# An antibody Fv against the strand and helix face of a HicB family protein

The surface covered by the binder on its target, a HicB family protein from Eubacteriales, consisted mainly of β-strands, their connecting loops and an adjacent helix. It offered exposed hydrophobic side chains and accessible strand backbone, bordered by charged residues, most of them glutamates.

Target sequence: MKNNYTYPAKIKRTVEEIVLEFVDFPNVIAIANSEEGLIEIAQEALALSILDCMDQGKEPPSASVVEEGAVYVHVWLPYYKNMAKEVYVKKTVTIPQWLDILAKENNVNFSACLVKGIKEELGI

Starting Fv: VH: EVQLVESGGGLVQPGGSLRLSCAASGFTFRRSWMHWVRQAPGKGLEWVARILPKRGYTRYADSVKGRFTISADTSKNTAYLQMNSLRAEDTAVYYCAKGDYANALSGLEVWGQGTLVTVSS VL: DIQMTQSPSSLSASVGDRVTITCRASQDVSLFGKNALAWYQQKPGKAPKLLIYWGSNLQSGVPSRFSGSGSGTDFTLTISSLQPEDFATYYCQQTATVPWTFGQGTKVEIK

Here is the predicted structure of the unmutated complex.
């Protein structure tokens, strides 16, 4: 089983959004409001499609060769293997009392803030 | 089971505000396109707004731009529609609906039951 | 904005009839050679149900008597043999550009 996959994609810009399709996965369409974030969405969509093929016992299609106008999207599949089953774990943490009081008074979601903070620290 | 449940509809005076909620379950909320679509009594469907919760990407119909705000709370698997400066023509059943992340332009595959908003004196 | 016009507004038919509903877009709704056009069924008091996407792709769980055809600006939903559960209002929708827009609907009634 391969871990690395690269497929050609085409991009079309409309007035309101950027749309990406994979030549070899015609039902896979990614959209973004701007160029920022489009490739991440495309990588996740591609990885989900490859994993779906494998769950059905099928090989993903061979990558086409596109001479011009293609963006090549690469995925390292192990990174994406747990993407469809996001699993949450409990962590016990301590915070300053003044912050706890303010957070509770403002209905802050501690779990969401912790996840955001960790992602920022990791640059993801 | 994929499910969307709307709430927060009711009677409100013109110029008033309401916040609708759409509680989602049975799918990865963060990686789904969430939409609001409304239907005035006896009329057709009108797309209102969408959001991608993962990225916060939003778009609005011109009829609601500047008055309505779509948002999402991924920790609660809930999308919201904040409706301000309500007008009589905003009277409708408001549906939330889900589009696919990996097949983004395939339409709205799952719909909630709708919640009625009535704007009247 | 892309305006979607359906025809007819209503029709009466009998069980077993072939029913055809048309939808015209004010602009071409193709992207990457695919038609960004969906069809929905709505029964009274219920939410719409997706039938067809990409102009002709049947949504999972939708009976094969439903089919979509057409390209560019002109599209057709066909029900090959109308069943009792098919009496409903049908909407087309373009998904090519924001704002997404629906046709005004076609009501299919029992004769």
């Amino acid at each position: 089983m391969k871990n690395n996959y690269t497929y050609p994609a085409k991009i079309k810009r409309t007035v309101e959004e950027i749309v990406l399709e994979f030549v070899d996965f015609p039902n896979v369409i990614a959209i973004a409001n701007s160029e920022e974030g489009l490739i991440e969405i495309a990588q996740e969509a591609l990885a989900l499609s490859i994993l779906d093929c494998m769950d059905q016992g099928k090989e993903p299609p061979s990558a086409s060769v596109v001479e011009e106008g293609a963006v090549y999207v690469h995925v390292w599949l192990p990174y994406y293997k747990n993407m469809a089953k996001e699993v949450y774990v409990k962590k016990t943490v301590t915070i300053p009392q003044w912050l706890d009081i303010l957070a509770k008074e403002n209905n802050v979601n501690f779990s969401a803030c912790l996840v955001k903070g960790i992602k920022e620290e990791l640059g993801i | 089971e994929v499910q969307l449940v709307e709430s927060g509809g009711g009677l409100v005076q013109p110029g008033g505000s309401l916040r609708l909620s759409c509680a989602a379950s049975g799918f990865t909320f963060r990686r789904s396109w969430m939409h609001w679509v409304r239907q005035a009594p006896g009329k057709g469907l009108e797309w209102v707004a969408r959001i991608l919760p993962k990225r916060g990407y939003t778009r609005y119909a011109d009829s609601v731009k500047g008055r309505f705000t779509i948002s999402a709370d991924t920790s609660k698997n809930t999308a919201y529609l904040q409706m301000n400066s309500l007008r009589a023509e905003d009277t409708a059943v408001y549906y939330c609906a889900k589009g696919d992340y990996a097949n983004a332009l395939s339409g709205l595959e799952v719909w909630g039951q709708g919640t009625l908003v009535t704007v009247s004196s | 904005d892309i305006q979607m016009t359906q025809s007819p507004s209503s029709l009466s038919a009998s069980v077993g009839d072939r029913v055809t509903i048309t939808c015209r877009a004010s602009q071409d709704v193709s992207l990457f050679g695919k038609n960004a056009l969906a069809w929905y069924q709505q029964k009274p008091g219920k939410a719409p149900k997706l039938l067809i996407y990409w102009g002709s792709n049947l949504q999972s769980g939708v009976p094969s008597r439903f089919s979509g055809s057409g390209s560019g600006t002109d599209f057709t939903l066909t029900i090959s043999s109308l069943q009792p559960e098919d009496f409903a209002t049908y909407y087309c929708q373009q998904t090519a550009t924001v704002p997404w827009t629906f046709g005004q609907g076609t009501k299919v009634e029992i004769k």

All structures and outcomes were computed, so experiments might show different effects on binding. Binder residues are marked HC (heavy chain) or LC (light chain), and unmarked residues belong to the target. Numbering is sequential along each chain.

## The helix and the heavy-chain loops

Round 1 introduced HC Y101F and LC G33R, and the variant was predicted to bind more tightly than the start. In CDR-H3, HC Tyr101 had lain against Ile41 and Glu44, hydrogen bonding to the latter. Phenylalanine gave up that bond but also reached Ala45 and Leu48, suggesting that a nonpolar ring suited this helix face. LC Arg33 sat near the like-charged Lys10, which offered no obvious benefit. Neither mutation was tested alone, and both were kept.

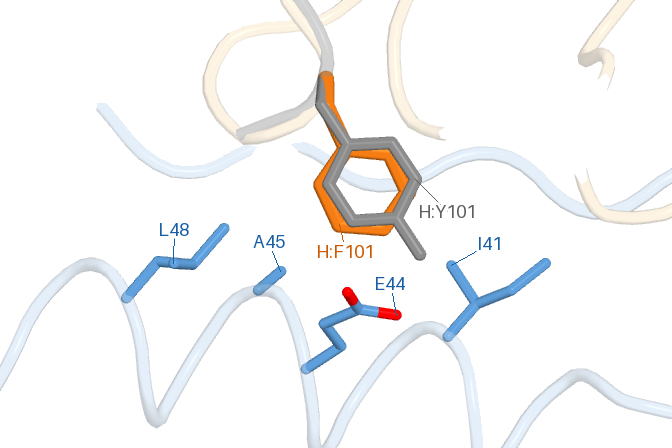
HC Y101F is shown beside Ile41, Glu44, Ala45 and Leu48, with the old side chain gray, the new one orange and target residues blue. Only one of the repeated predictions is pictured each time, with dashes for its possible hydrogen bonds; the description keeps to bonds found in a majority of the models.

Round 2 added HC R31L, R55Y, R59K and A102V, and predicted affinity was higher again. HC Val102 preserved the backbone hydrogen bond to Ile29 and extended its packing from Ala45 to Val28 and Leu48, plausibly filling space between strand and helix. HC Tyr55 exchanged a salt bridge with Glu40 for a hydrogen bond to Glu44. HC Leu31 touched Glu44 without arginine's charge pairing, while HC Lys59 maintained the salt bridge to Glu16. Together they gave the best design so far.

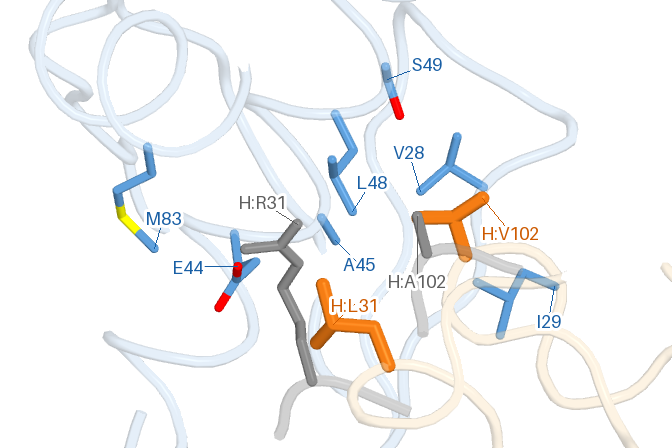
HC A102V and R31L are shown with Val28, Ile29, Glu44, Ala45 and Leu48.

## The strands beneath CDR-L1

Round 3 combined HC L31F with LC L31Y, F32I and V98H, giving much lower predicted affinity than the best design so far. LC Phe32 had spanned Lys10 to Lys12 and Val19 to Glu21, whereas isoleucine reached only Glu21, perhaps for lack of a flat ring. LC Tyr31 still met Lys12, but LC His98 only grazed Glu16, and HC Phe31 contacted Met83 instead of Glu44. The set was discarded.

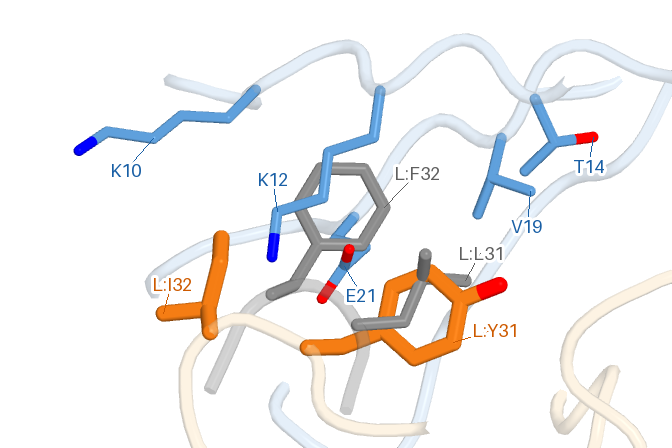
LC F32I and L31Y are shown near Lys10, Lys12, Val19 and Glu21.

With HC L52K and LC F32Y, the round 4 variant was predicted to bind more weakly and was dropped. LC Tyr32 covered Lys10, Glu21 and Val23 and bonded to Glu21 through its backbone. HC Lys52 rested on Ile41, which HC Phe101 no longer touched. A charge beside this hydrophobic residue may have been costly, though the two mutations were not separated.

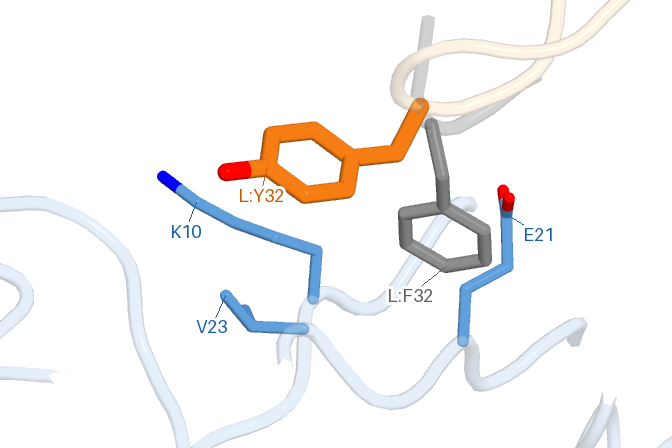
LC F32Y is shown with Lys10, Glu21 and Val23.

Round 5 paired HC K54Y with LC L31F, and predicted affinity was far lower. HC Lys54 had formed a salt bridge with Glu44, whereas tyrosine found no lasting contact. LC Phe31 added Val19 to its contact with Lys12, but neighbouring LC Phe32 lost Lys12. The missing charge pair was a plausible cause, and neither mutation was retained.

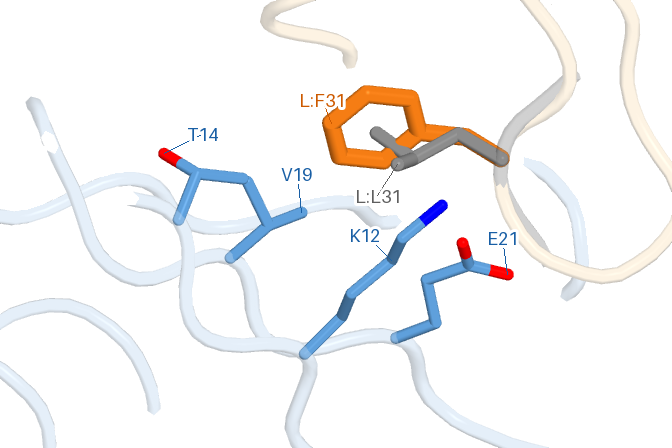
LC L31F is shown among Lys12, Thr14, Val19 and Glu21.

## The junction of strand and helix

In round 6, HC L52E and V102T lowered predicted affinity and were set aside. HC Thr102 kept the backbone bond to Ile29 and the packing against Ala45 and Leu48, but lost Val28. Exchanging a methyl group for a hydroxyl may have suited this nonpolar site poorly. HC Glu52, like leucine, only brushed Ile41, yet brought negative charge toward an acidic helix.

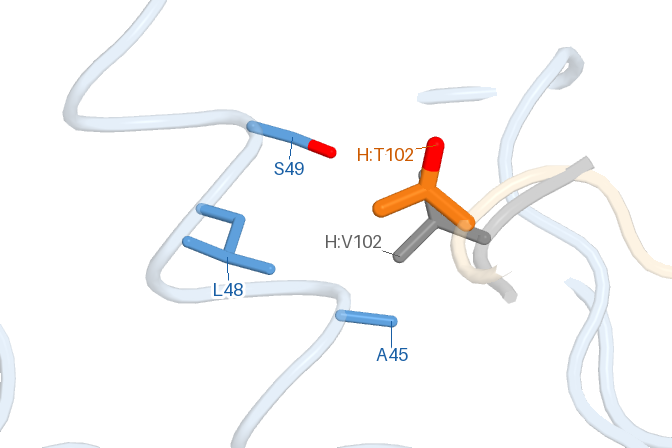
HC V102T is shown beside Ala45, Leu48 and Ser49.

Round 7 brought HC K54F, V102Y and L105V together with LC K34H, and the design was predicted to bind more weakly. HC Tyr102 left Ala45 but reached Ser49 and hydrogen bonded to Asp52. Meanwhile, the salt bridges from HC Lys54 to Glu44 and LC Lys34 to Glu21 disappeared, and the shorter HC Val105 lost Ile31. These losses may have outweighed the gains, and the round 2 design remained in place.

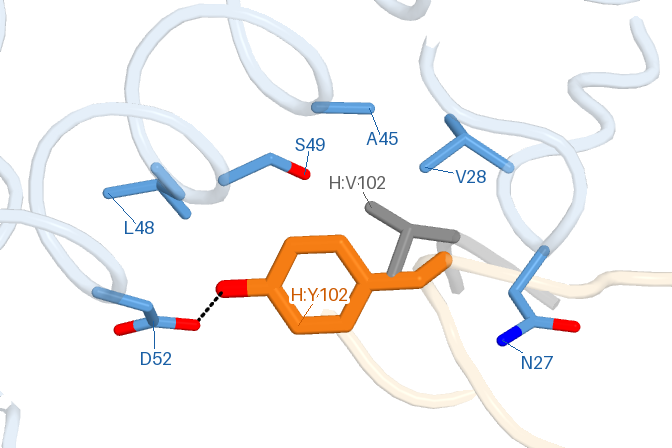
HC V102Y is shown with Val28, Ala45, Leu48, Ser49 and Asp52.

## The strand edge and neighbouring loops

Round 8 tested HC R50E and Y57G with LC S30T and F32H, and predicted affinity was much lower. HC Arg50 had paired with Glu17, so glutamate presumably turned attraction into repulsion. HC Gly57 lacked the ring that had covered Ala32, Asn33 and Ile41, and LC His32 engaged only Glu21. LC Thr30 gained a backbone hydrogen bond to Lys12, but was discarded with the rest.

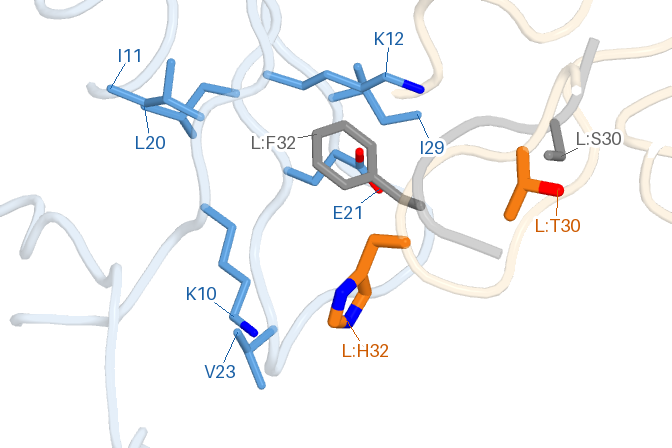
LC F32H and S30T are shown near Lys10, Lys12, Leu20 and Glu21.

The round 9 variant, carrying LC L31E and F32Y, was predicted to bind more weakly. LC Glu31 converted a packing contact with Lys12 into a salt bridge, while LC Tyr32 touched only Lys12 and Val19. Exposed salt bridges often contribute little because water competes for both charges, which may have applied here. The pair was not kept.

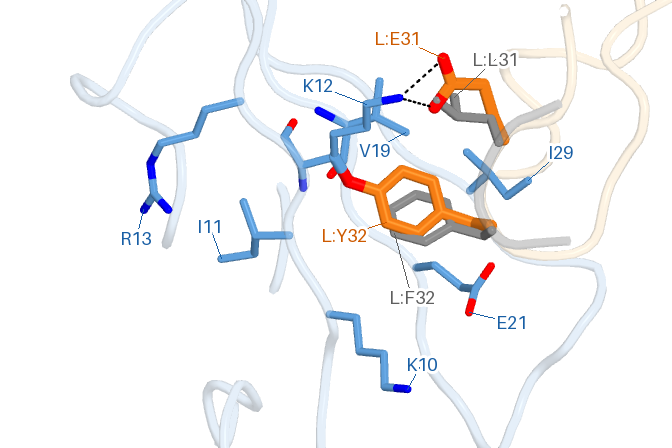
LC F32Y and L31E are shown with Lys10, Lys12, Val19 and Glu21.

HC R50Q and Y55P followed in round 10, giving far lower predicted affinity. HC Gln50 hydrogen bonded to Glu17 but could not complement its charge. HC Pro55 lost tyrosine's bond to Glu44 and most of its contact with Ile41. Adjacent HC Lys54 also parted from Glu44, possibly because proline altered CDR-H2. The round 2 design remained the best so far.

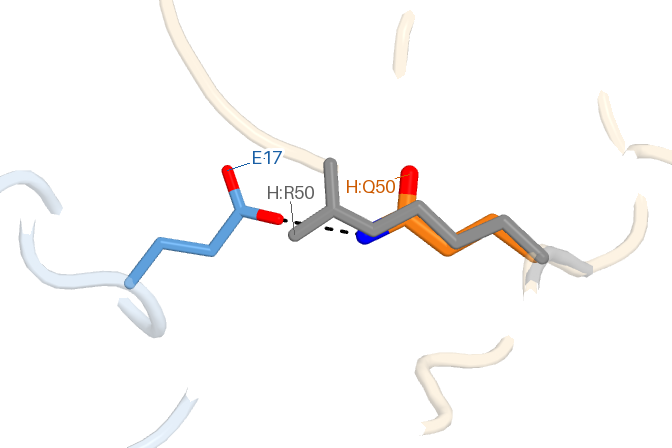
HC R50Q is shown opposite Glu17.

Round 11 combined HC Y57Q with LC F32Y, and the result was predicted to bind more tightly. HC Gln57 left Ile41 but stayed against Ala32 and Asn33, adding a hydrogen bond to the Asn33 backbone. LC Tyr32 covered less of the strands than phenylalanine, contacting Lys10 and Glu21 with a backbone bond to the latter. Because LC F32Y had also appeared in rounds 4 and 9, its own effect remained unclear. Both mutations were carried forward.

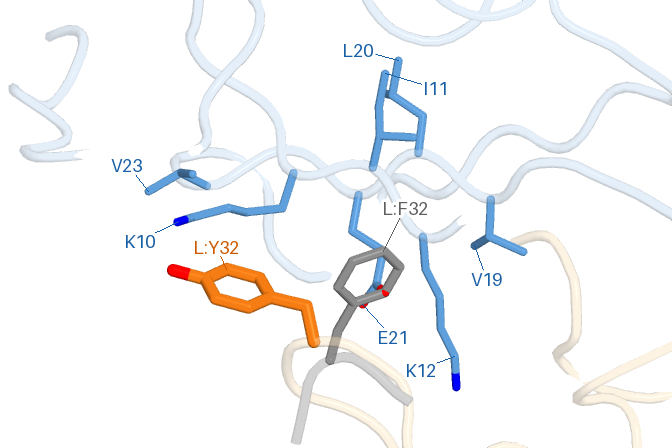
LC F32Y is shown against Lys10, Lys12, Val19, Glu21 and Val23.

## The hydrophobic centre and its acidic rim

In round 12, HC F101Y and L105I made predicted affinity much lower than that of the new best design so far. HC Tyr101 regained its hydrogen bond to Glu44 but lost Ile41 and Ala45, while HC Ile105 exchanged Val19 for Ile29. As in round 1, this suggested that packing at HC position 101 mattered more than the hydroxyl, although a second mutation again confounded the comparison. Both were dropped.

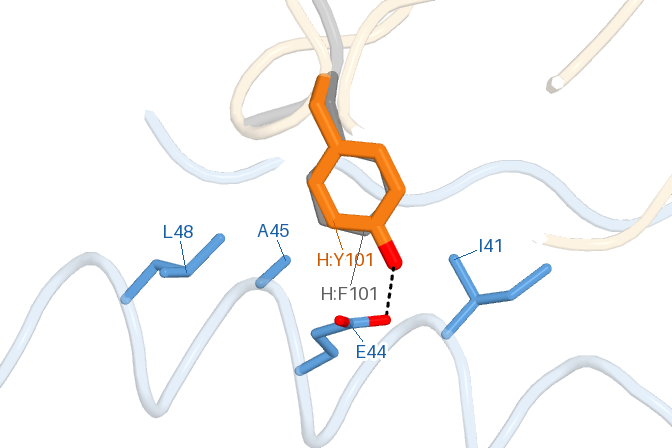
HC F101Y is shown beside Ile41, Glu44, Ala45 and Leu48.

Round 13 introduced HC R50I and F101W, and the variant was predicted to bind far more weakly. The complex could not be modelled reliably, so no new contacts explained the result. Isoleucine could not have preserved the salt bridge to Glu17, and tryptophan might have crowded the helix. Neither was adopted.

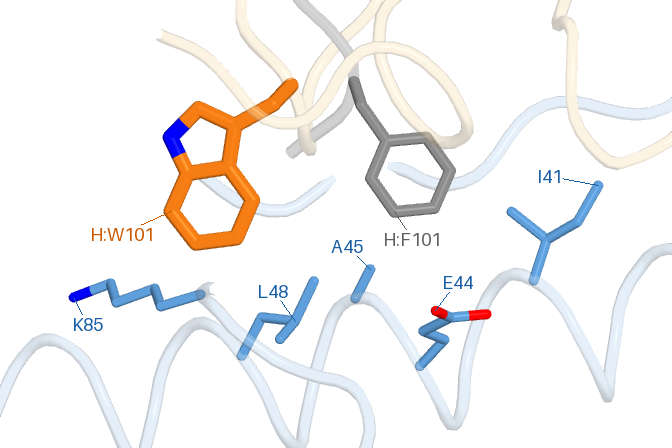
HC F101W is shown with Ile41, Glu44, Ala45, Leu48 and Lys85.

Round 14 joined HC L31K, Y55I and K59H with LC W54S, and predicted affinity was much lower. HC Lys31 gained a salt bridge to Glu44, but HC Ile55 could not hydrogen bond to that residue. HC His59 bonded to Asn33 in place of Glu16, and LC Ser54 lost tryptophan's packing against Asn27 and Ile29. Any of these losses could have contributed, and the set was rejected.

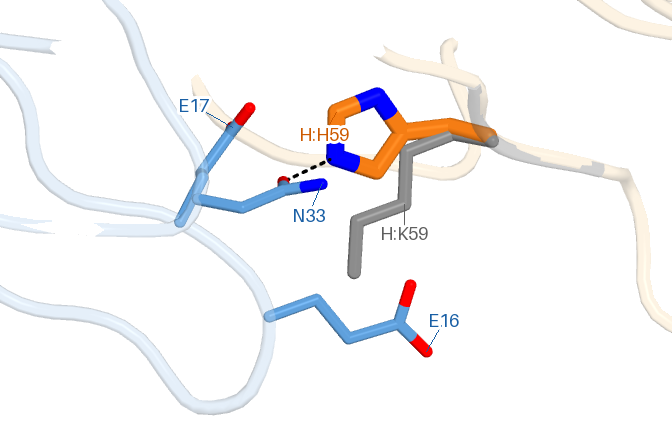
HC K59H is shown near Glu16, Glu17 and Asn33.

## The interface as a whole

The round 11 design was the best overall and was predicted to bind far more tightly than the start. It carried HC R31L, R55Y, Y57Q, R59K, Y101F and A102V, with LC G33R and F32Y.

Final Fv: VH: EVQLVESGGGLVQPGGSLRLSCAASGFTFRLSWMHWVRQAPGKGLEWVARILPKYGQTKYADSVKGRFTISADTSKNTAYLQMNSLRAEDTAVYYCAKGDFVNALSGLEVWGQGTLVTVSS VL: DIQMTQSPSSLSASVGDRVTITCRASQDVSLYRKNALAWYQQKPGKAPKLLIYWGSNLQSGVPSRFSGSGSGTDFTLTISSLQPEDFATYYCQQTATVPWTFGQGTKVEIK

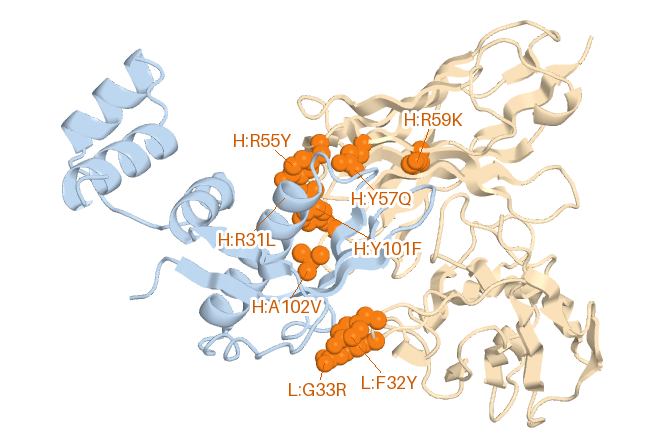
The final complex is shown with the target pale blue, the binder pale orange and side chains that differ from the start as orange spheres.

Since mutations always came in groups, preferences at single positions remained inferences. At the centre, the predictions favored nonpolar side chains: HC Phe101 along the helix, HC Val102 between Val28 and Leu48 with its backbone bonded to Ile29, and HC Leu105 on Val19 and Ile31. At the acidic rim, they favored positive charges, with HC Arg50, Lys54 and Lys59 facing Glu17, Glu44 and Glu16, respectively. Hydrogen-bonding side chains at HC positions 55 and 57, phenylalanine or tyrosine at LC position 32, and LC Trp54 completed the preferred interface.

The predictions disfavored combinations that removed or reversed those rim charges, added hydroxyl groups or bulk at HC positions 101 and 102, or shrank the light-chain aromatics, even when a new hydrogen bond or salt bridge formed elsewhere.